# Side-chain edits in an antibody Fv against a PIN domain protein

The site on this bacterial PIN domain-containing protein posed a mixed chemical problem. Its loops and helices placed leucines and a proline close to charged side chains and exposed backbone. A binder had to cover the nonpolar surface while compensating the polar groups for any water it displaced. All structures and binding outcomes described here came from computation, not from experiment.

Target sequence: MRLLLDTHVLLWVRIDSPQLPVAFREAIADPDNIKLVSSITLAEVAVKRAVGKLRAPDDFAAGLESIGLDHLAFDHRHARTLDRLPLLHRDPFDRMLVAQAISEDVPFLTVDQHCLAYDVRTL

Starting Fv: VH: EVQLVQSGAEVKKPGSSVKVSCKASGGTSNIYAISWVRQAPGQGLEWMGGIIATYGTTNYAQKFQGRVTITADESTSTAYMELSSLRSEDTAVYYCARRGFNREYDHYYFDSWGQGTLVTVSS VL: NFMLTQPHSVSESPGKTVTISCTRSSGNIETRNVYWYQQRPGSAPTTVIYRTNIRPSGVPDRFSGSIDSSSNSASLTISGLKTEDEADYYCQSTDGVNQVKVFGGGTKLTVL

The predicted pose of the binder on its target:
Amino acid sequence: MRLLLDTHVLLWVRIDSPQLPVAFREAIADPDNIKLVSSITLAEVAVKRAVGKLRAPDDFAAGLESIGLDHLAFDHRHARTLDRLPLLHRDPFDRMLVAQAISEDVPFLTVDQHCLAYDVRTL
Amino acid sequence: EVQLVQSGAEVKKPGSSVKVSCKASGGTSNIYAISWVRQAPGQGLEWMGGIIATYGTTNYAQKFQGRVTITADESTSTAYMELSSLRSEDTAVYYCARRGFNREYDHYYFDSWGQGTLVTVSS
Amino acid sequence: NFMLTQPHSVSESPGKTVTISCTRSSGNIETRNVYWYQQRPGSAPTTVIYRTNIRPSGVPDRFSGSIDSSSNSASLTISGLKTEDEADYYCQSTDGVNQVKVFGGGTKLTVL
Repeated sequence: MRLLLDTHVLLWVRIDSPQLPVAFREAIADPDNIKLVSSITLAEVAVKRAVGKLRAPDDFAAGLESIGLDHLAFDHRHARTLDRLPLLHRDPFDRMLVAQAISEDVPFLTVDQHCLAYDVRTL
Repeated sequence: EVQLVQSGAEVKKPGSSVKVSCKASGGTSNIYAISWVRQAPGQGLEWMGGIIATYGTTNYAQKFQGRVTITADESTSTAYMELSSLRSEDTAVYYCARRGFNREYDHYYFDSWGQGTLVTVSS
Repeated sequence: NFMLTQPHSVSESPGKTVTISCTRSSGNIETRNVYWYQQRPGSAPTTVIYRTNIRPSGVPDRFSGSIDSSSNSASLTISGLKTEDEADYYCQSTDGVNQVKVFGGGTKLTVL
């Protein structure tokens, strides 16, 4: 199945963090699953690191394919979904990622309570 | 533990309006997200709509669009549902339900339900 | 724009196990959360399962939820049936994009 990783899940995967939930680690390690990383996640990390709000390795985006992660671009269909998405919280990166998960009809791997305020599937 | 207390039963004539209140108290008693669900006699549950109190954003089932208005007053921890142009088929018990956040599982679900308000529409 | 179909009624003896199905007419149930509610006569509903298979605090562990992707259905399973489990049971899911909530038609559980 196709899975969309949120920003913190990607960071935990990149640094092999024990904070990564066991269920997420198992799903990401499963070769039958397609693990998607959004261009919005890459933008979020870049923006938040520049202002000191997020700590991430300088090479966090490097070699995603070599560790079994695939790209997901943010496109017009995702933007239309975002436009219809109710305003349950204000973080635009979280709302864009939720909109992508809904539009792509895939589980969203997140532990963020603000994302989970939306009725979106996770593991 | 949050408790939701609704206003009392009402008898209404066709063509009139009804406004039901739902007050939250106890526990983490904010009314962050309130939904309204009705149940006609001998029938199942039907979602009417809801409100995110912080933003005042509403989301209505298509069936009730144009007839239902859901509002909230955070200062009194009270939500309201007003249904206009009443018909005999609007005779039902009207429930409010709070979408609380379960911190243990980081997900929103209906963690409290009001006792219900019987609205009878008869000539 | 989807429906959730439940059996109208099920019955089983105390101590046995019952399963109540909830079939989604369109859209993939596997990528949507499913909620289950118990309603005793004259009472408001209570949540017994959320996020497909999670029990709220205070719900007995004999209640469990599951998904069958091949039939596009969810199930509520109640093991060790007790007479107090006699109630109406509703499933609920979302359309996703509009965050609209849809309930199944409900299932009357009789414990005989």

Numbering runs sequentially along each chain, without an antibody numbering scheme. Binder residues are marked VH or VL. Each candidate was built on and compared with the baseline, the best design up to that point.

## VL Q99L

The predicted consequence of VL Q99L for complex formation was a large loss. In CDR-L3, the glutamine had rested against target P86 and D119 and hydrogen-bonded to the D119 backbone. The candidate could not be placed reliably, so its contacts were unknown. Leucine has no polar side-chain group, which suggested that the amide mattered here. The starting Fv remained the baseline.

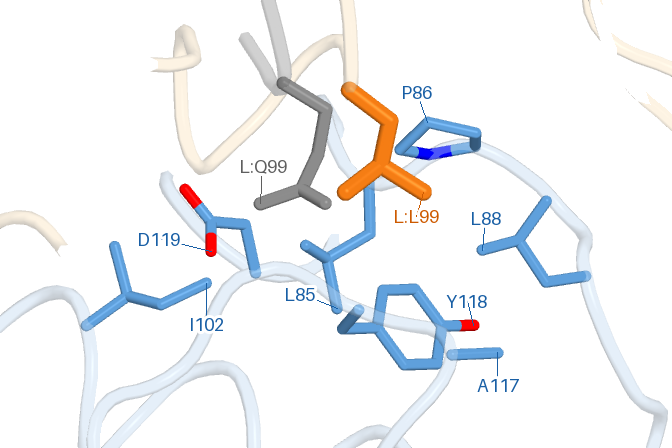
VL Q99L near target P86, L88, Y118 and D119, with the old side chain gray, the new one orange and target residues blue. In every panel, a dashed line is a polar contact in that particular model; the description keeps to bonds found in a majority of the models.

## VH N59R

In modelled binding, VH N59R was a step backward and was dropped. This CDR-H2 asparagine had only grazed target P86. No dependable complex emerged for the arginine, leaving its extra length and positive charge as possible but unconfirmed causes.

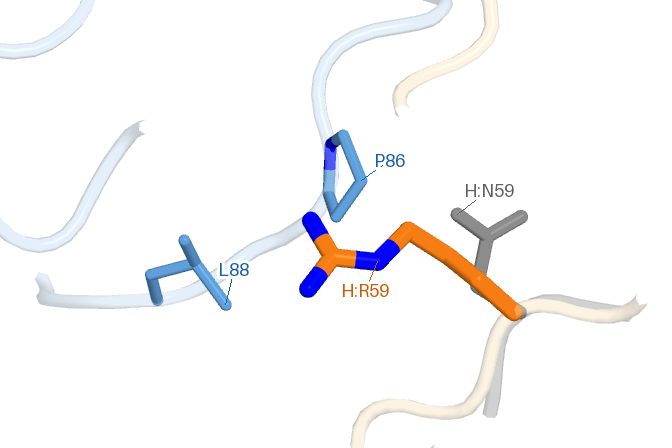
VH N59R laid onto the baseline pose, beside target P86 and L88.

## VL R51E

VL R51E left the Fv a weaker predicted binder and was set aside. The CDR-L2 arginine had lain against target T122 and hydrogen-bonded to the backbone of target L123. The candidate's pose was uncertain, but a charged glutamate cannot replace arginine as a hydrogen-bond donor, which may have contributed.

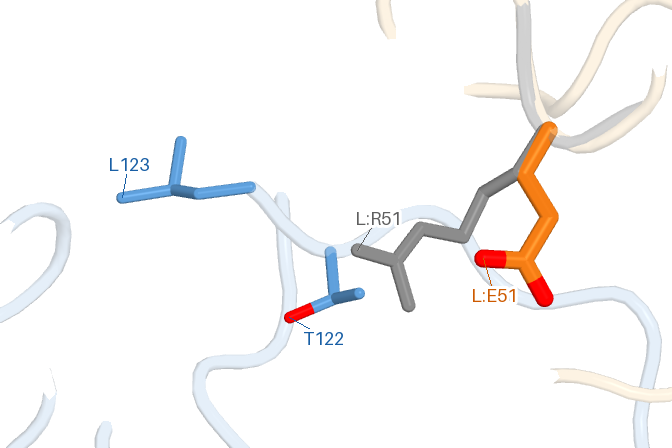
VL R51E superimposed on the baseline pose, with target T122 and L123.

## VL T31S

Against the baseline, the computed binding of VL T31S was judged far better. The CDR-L1 threonine had both hydrogen-bonded to target D105 and pressed against it, whereas serine kept just the bond. Elsewhere, VH Y108 gained a hydrogen bond to target Q113, and VL V97 came against target T81. Removing the methyl group may have let the Fv settle more comfortably while preserving the hydroxyl. This candidate became the baseline.

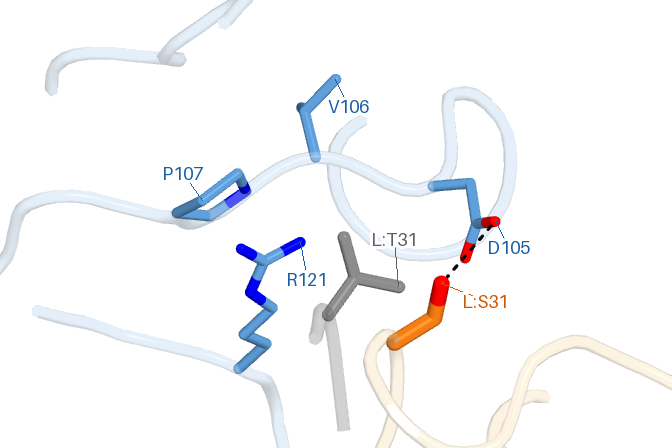
VL T31S with target D105, V106, P107 and R121.

## VH N59F

With VH N59F, recognition of the target was expected to deteriorate sharply. The asparagine now sat against target P86 in the baseline, while phenylalanine met target L88 instead. VL S31 gained contact with target D105, and VL N33 and VL T94 added hydrogen bonds to target D119, but VL Q99 lost its packing and backbone bond there. Since arginine had also fared worse, the position seemed poorly suited to larger side chains. Asparagine stayed.

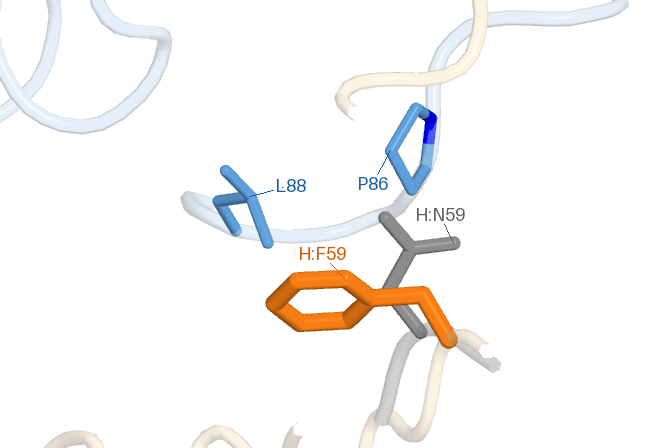
VH N59F beside target P86 and L88.

## VL Y35R

VL Y35R brought a large predicted loss in complex formation and was discarded. The CDR-L1 tyrosine had leaned on target D119 and hydrogen-bonded to it. Arginine might seem a natural partner for aspartate, yet no trustworthy pose resulted. The shape and reach of the tyrosine probably counted for more than an opposite charge.

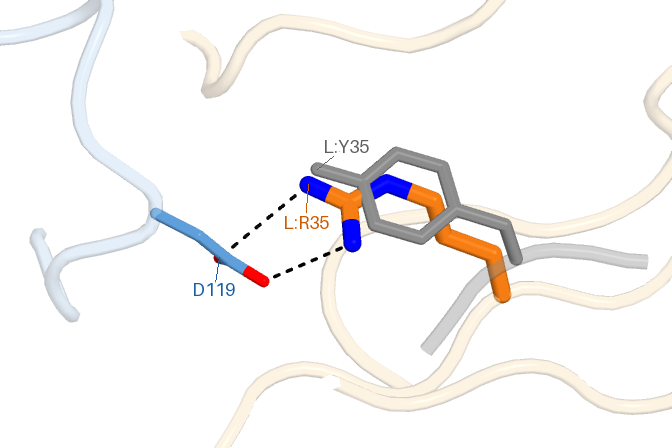
VL Y35R with target D119.

## VH D106L

For predicted binding, VH D106L was an improvement over the baseline. The CDR-H3 aspartate had only brushed target V111 and L116, whereas leucine nestled against V111. A hydrocarbon side chain plausibly suited these nonpolar neighbours better than a carboxylate, which is costly to strip of water. The gain came despite loss of the salt bridge between VL R32 and target D105. The edit joined VL T31S in the baseline.

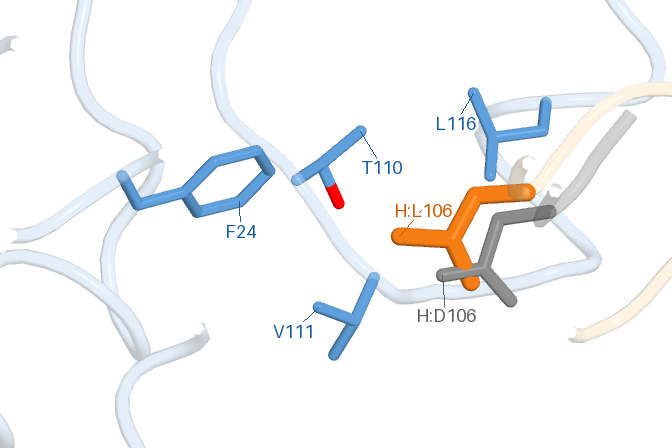
VH D106L among target F24, T110, V111 and L116.

## VL N33S

VL N33S left the Fv about as good a binder in the prediction. The CDR-L1 asparagine had hydrogen-bonded to target D119 and the backbone of target V120, while serine bonded to D119 through its own backbone. VL Y35 lost its hold on target D119, but VL T94 gained a hydrogen bond to it, and VL R32 settled against target I102 and D119. These shifts may have offset one another. The edit was not carried forward.

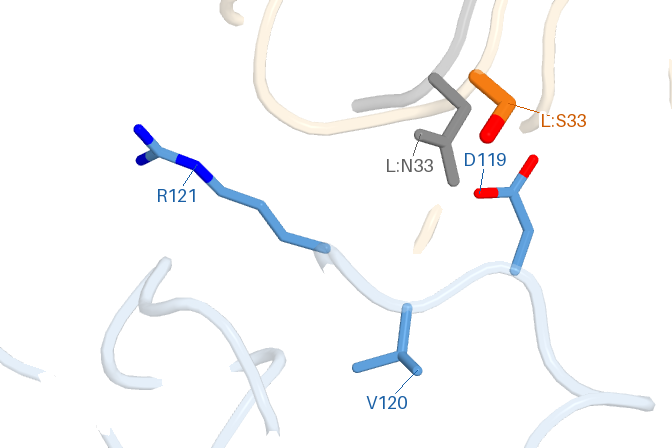
VL N33S alongside target D119, V120 and R121.

## VH T57R

The modelled binding of VH T57R was judged worse than the baseline's. Threonine in CDR-H2 had contacted target L87 and hydrogen-bonded to its backbone. Arginine preserved the contact without the bond, suggesting that a short hydroxyl side chain was better placed to meet this loop. Threonine was retained.

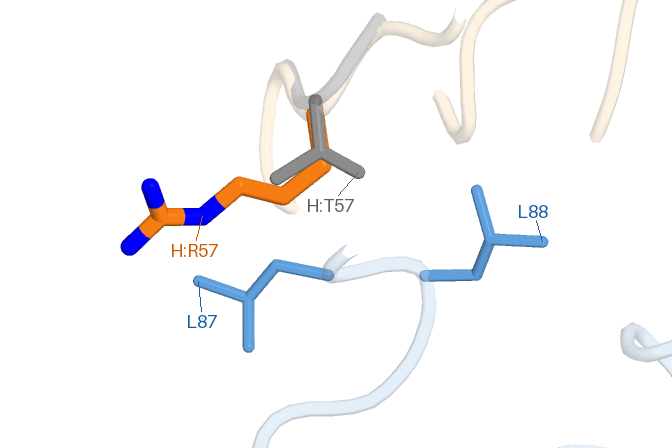
VH T57R next to target L87 and L88.

## VH R103K

With VH R103K, recognition was predicted to continue essentially unaltered. The CDR-H3 arginine had hydrogen-bonded to target Q113, and lysine found no lasting partner on the target. That bond apparently contributed little net benefit, as is common when water can substitute. The baseline did not change.

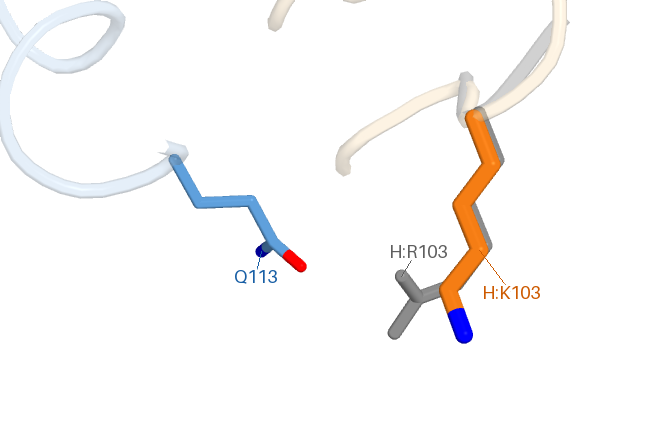
VH R103K with target Q113.

## VL N98D

The computed effect of VL N98D on complex formation was a gain. The CDR-L3 asparagine had made only glancing contact with target R84 and P86, while aspartate formed a salt bridge with R84. Because the side chains are nearly the same size, the added negative charge was the likely cause. The edit entered the baseline, giving VL T31S + VH D106L + VL N98D.

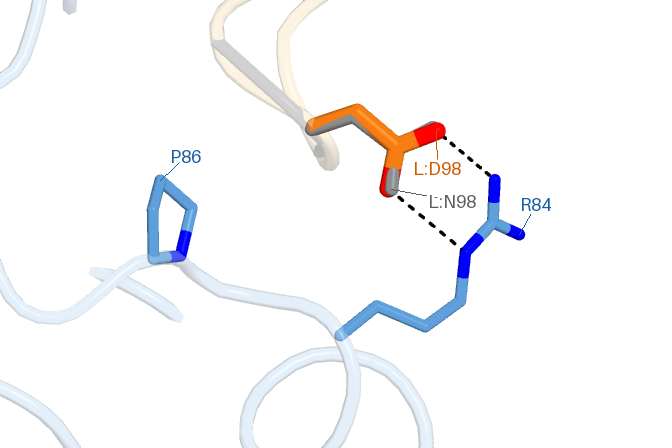
VL N98D near target R84 and P86.

## VL R51Y

In predicted binding, VL R51Y was a large step backward. The baseline arginine had hydrogen-bonded to the backbone of target L123. Tyrosine bonded to the backbone of target T122 and L123 and to the T122 side chain, and also lay against T122. VH Y55 additionally reached target H89. These richer contacts did not explain the loss. Glutamate and tyrosine both removed a long, positively charged side chain, so that property may have mattered. Arginine stayed.

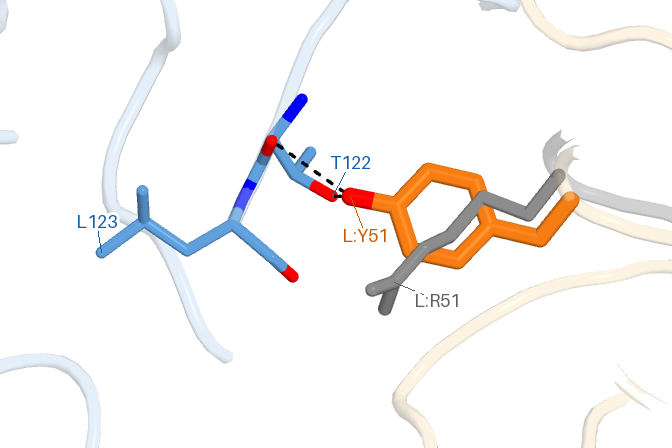
VL R51Y beside target T122 and L123.

## VL Y35H

VL Y35H made the Fv a weaker binder in the model and was not kept. Histidine preserved the hydrogen bond to target D119 but lost tyrosine's packing against it, although VL R51 gained contact with target T122. Taken with VL Y35R, this suggested that the position depended on tyrosine's ring surface as well as its polar group.

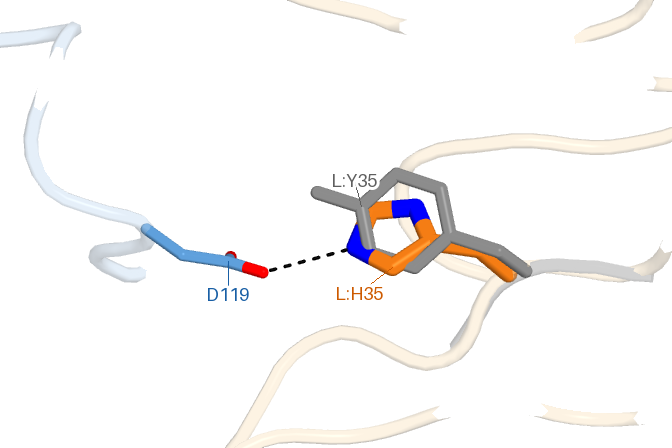
VL Y35H next to target D119.

## VH F101L

Compared with the baseline, VH F101L was judged far worse in computed binding. The CDR-H3 phenylalanine had spanned target Q113 and L116, both helical residues, while leucine reached only Q113. VH Y108 also lost its hydrogen bond to target Q113, and the return of the salt bridge from VL R32 to target D105 did not compensate. The broad ring may have both covered the helix and supported its own loop. The edit was dropped.

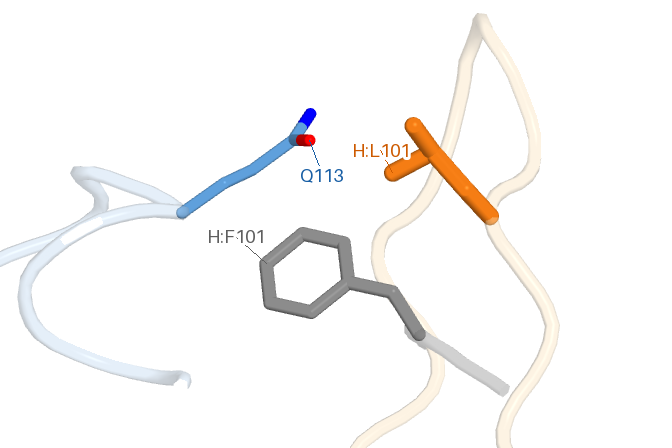
VH F101L with target Q113, the baseline binder laid onto the candidate's pose.

## VL V97G

With VL V97G, recognition was expected to deteriorate. The CDR-L3 valine had fitted against target T81 and R84, whereas glycine merely skimmed target R84, L85, P86 and I102. VL R32 gained a salt bridge to target D105 and VL T94 a hydrogen bond to target D119. Lost side-chain packing, perhaps with greater loop flexibility, seemed to outweigh these additions. Valine was retained.

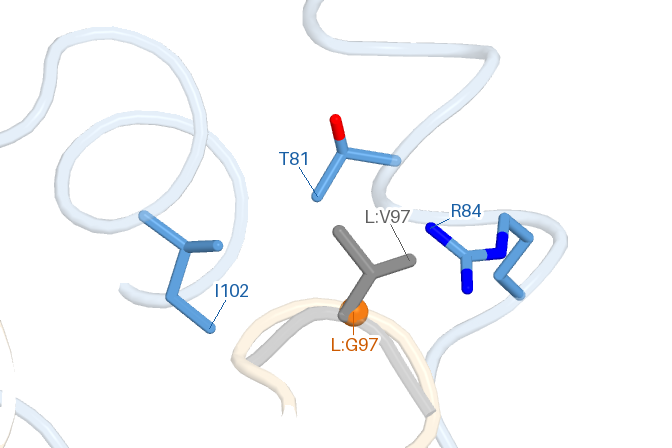
VL V97G among target T81, R84 and I102.

## The design carrying VL T31S + VH D106L + VL N98D

The best design overall was VL T31S + VH D106L + VL N98D. Its predicted binding was far better than that of the starting Fv, and its interface was modelled with confidence.

Final Fv: VH: EVQLVQSGAEVKKPGSSVKVSCKASGGTSNIYAISWVRQAPGQGLEWMGGIIATYGTTNYAQKFQGRVTITADESTSTAYMELSSLRSEDTAVYYCARRGFNREYLHYYFDSWGQGTLVTVSS VL: NFMLTQPHSVSESPGKTVTISCTRSSGNIESRNVYWYQQRPGSAPTTVIYRTNIRPSGVPDRFSGSIDSSSNSASLTISGLKTEDEADYYCQSTDGVDQVKVFGGGTKLTVL

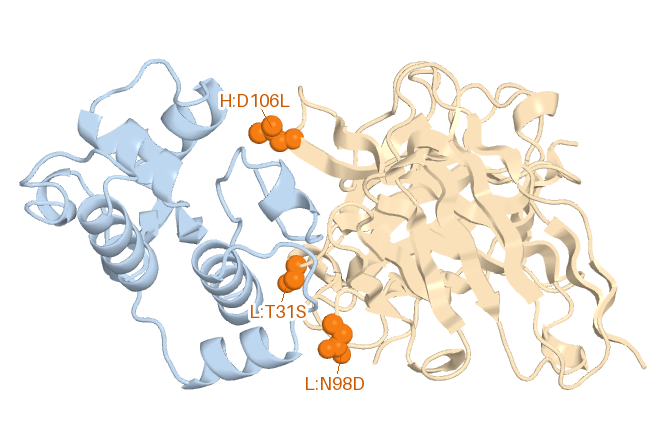
The whole final complex, with the target pale blue, the binder pale orange and the side chains of VL S31, VH L106 and VL D98 as orange spheres.

## What the predictions favored

Around target D119, the predictions favored side chains that combined packing with hydrogen bonding, namely tyrosine at VL 35 and glutamine at VL 99. Nonpolar coverage was best supplied by phenylalanine at VH 101 over target Q113 and L116, leucine at VH 106 against target V111, and valine at VL 97 against target T81 and R84.

Compact polar residues were preferred elsewhere: serine at VL 31 for target D105, threonine at VH 57 for the target L87 backbone, and asparagine at VH 59 beside target P86. Charge was favored in specific places, with aspartate at VL 98 facing target R84 and arginine at VL 51 facing target L123. VL 33 and VH 103 each tolerated a conservative edit. VH I52, VH Y55, VH R99, VH Y108 and VL T94 also lined the interface, but their preferences went untested.

The predictions argued against adding bulk at VH 57 or VH 59, trimming VH F101 or VL V97, and giving up the amide of VL Q99. They also cautioned against trading a well-fitted residue merely for an opposite charge or a longer list of contacts.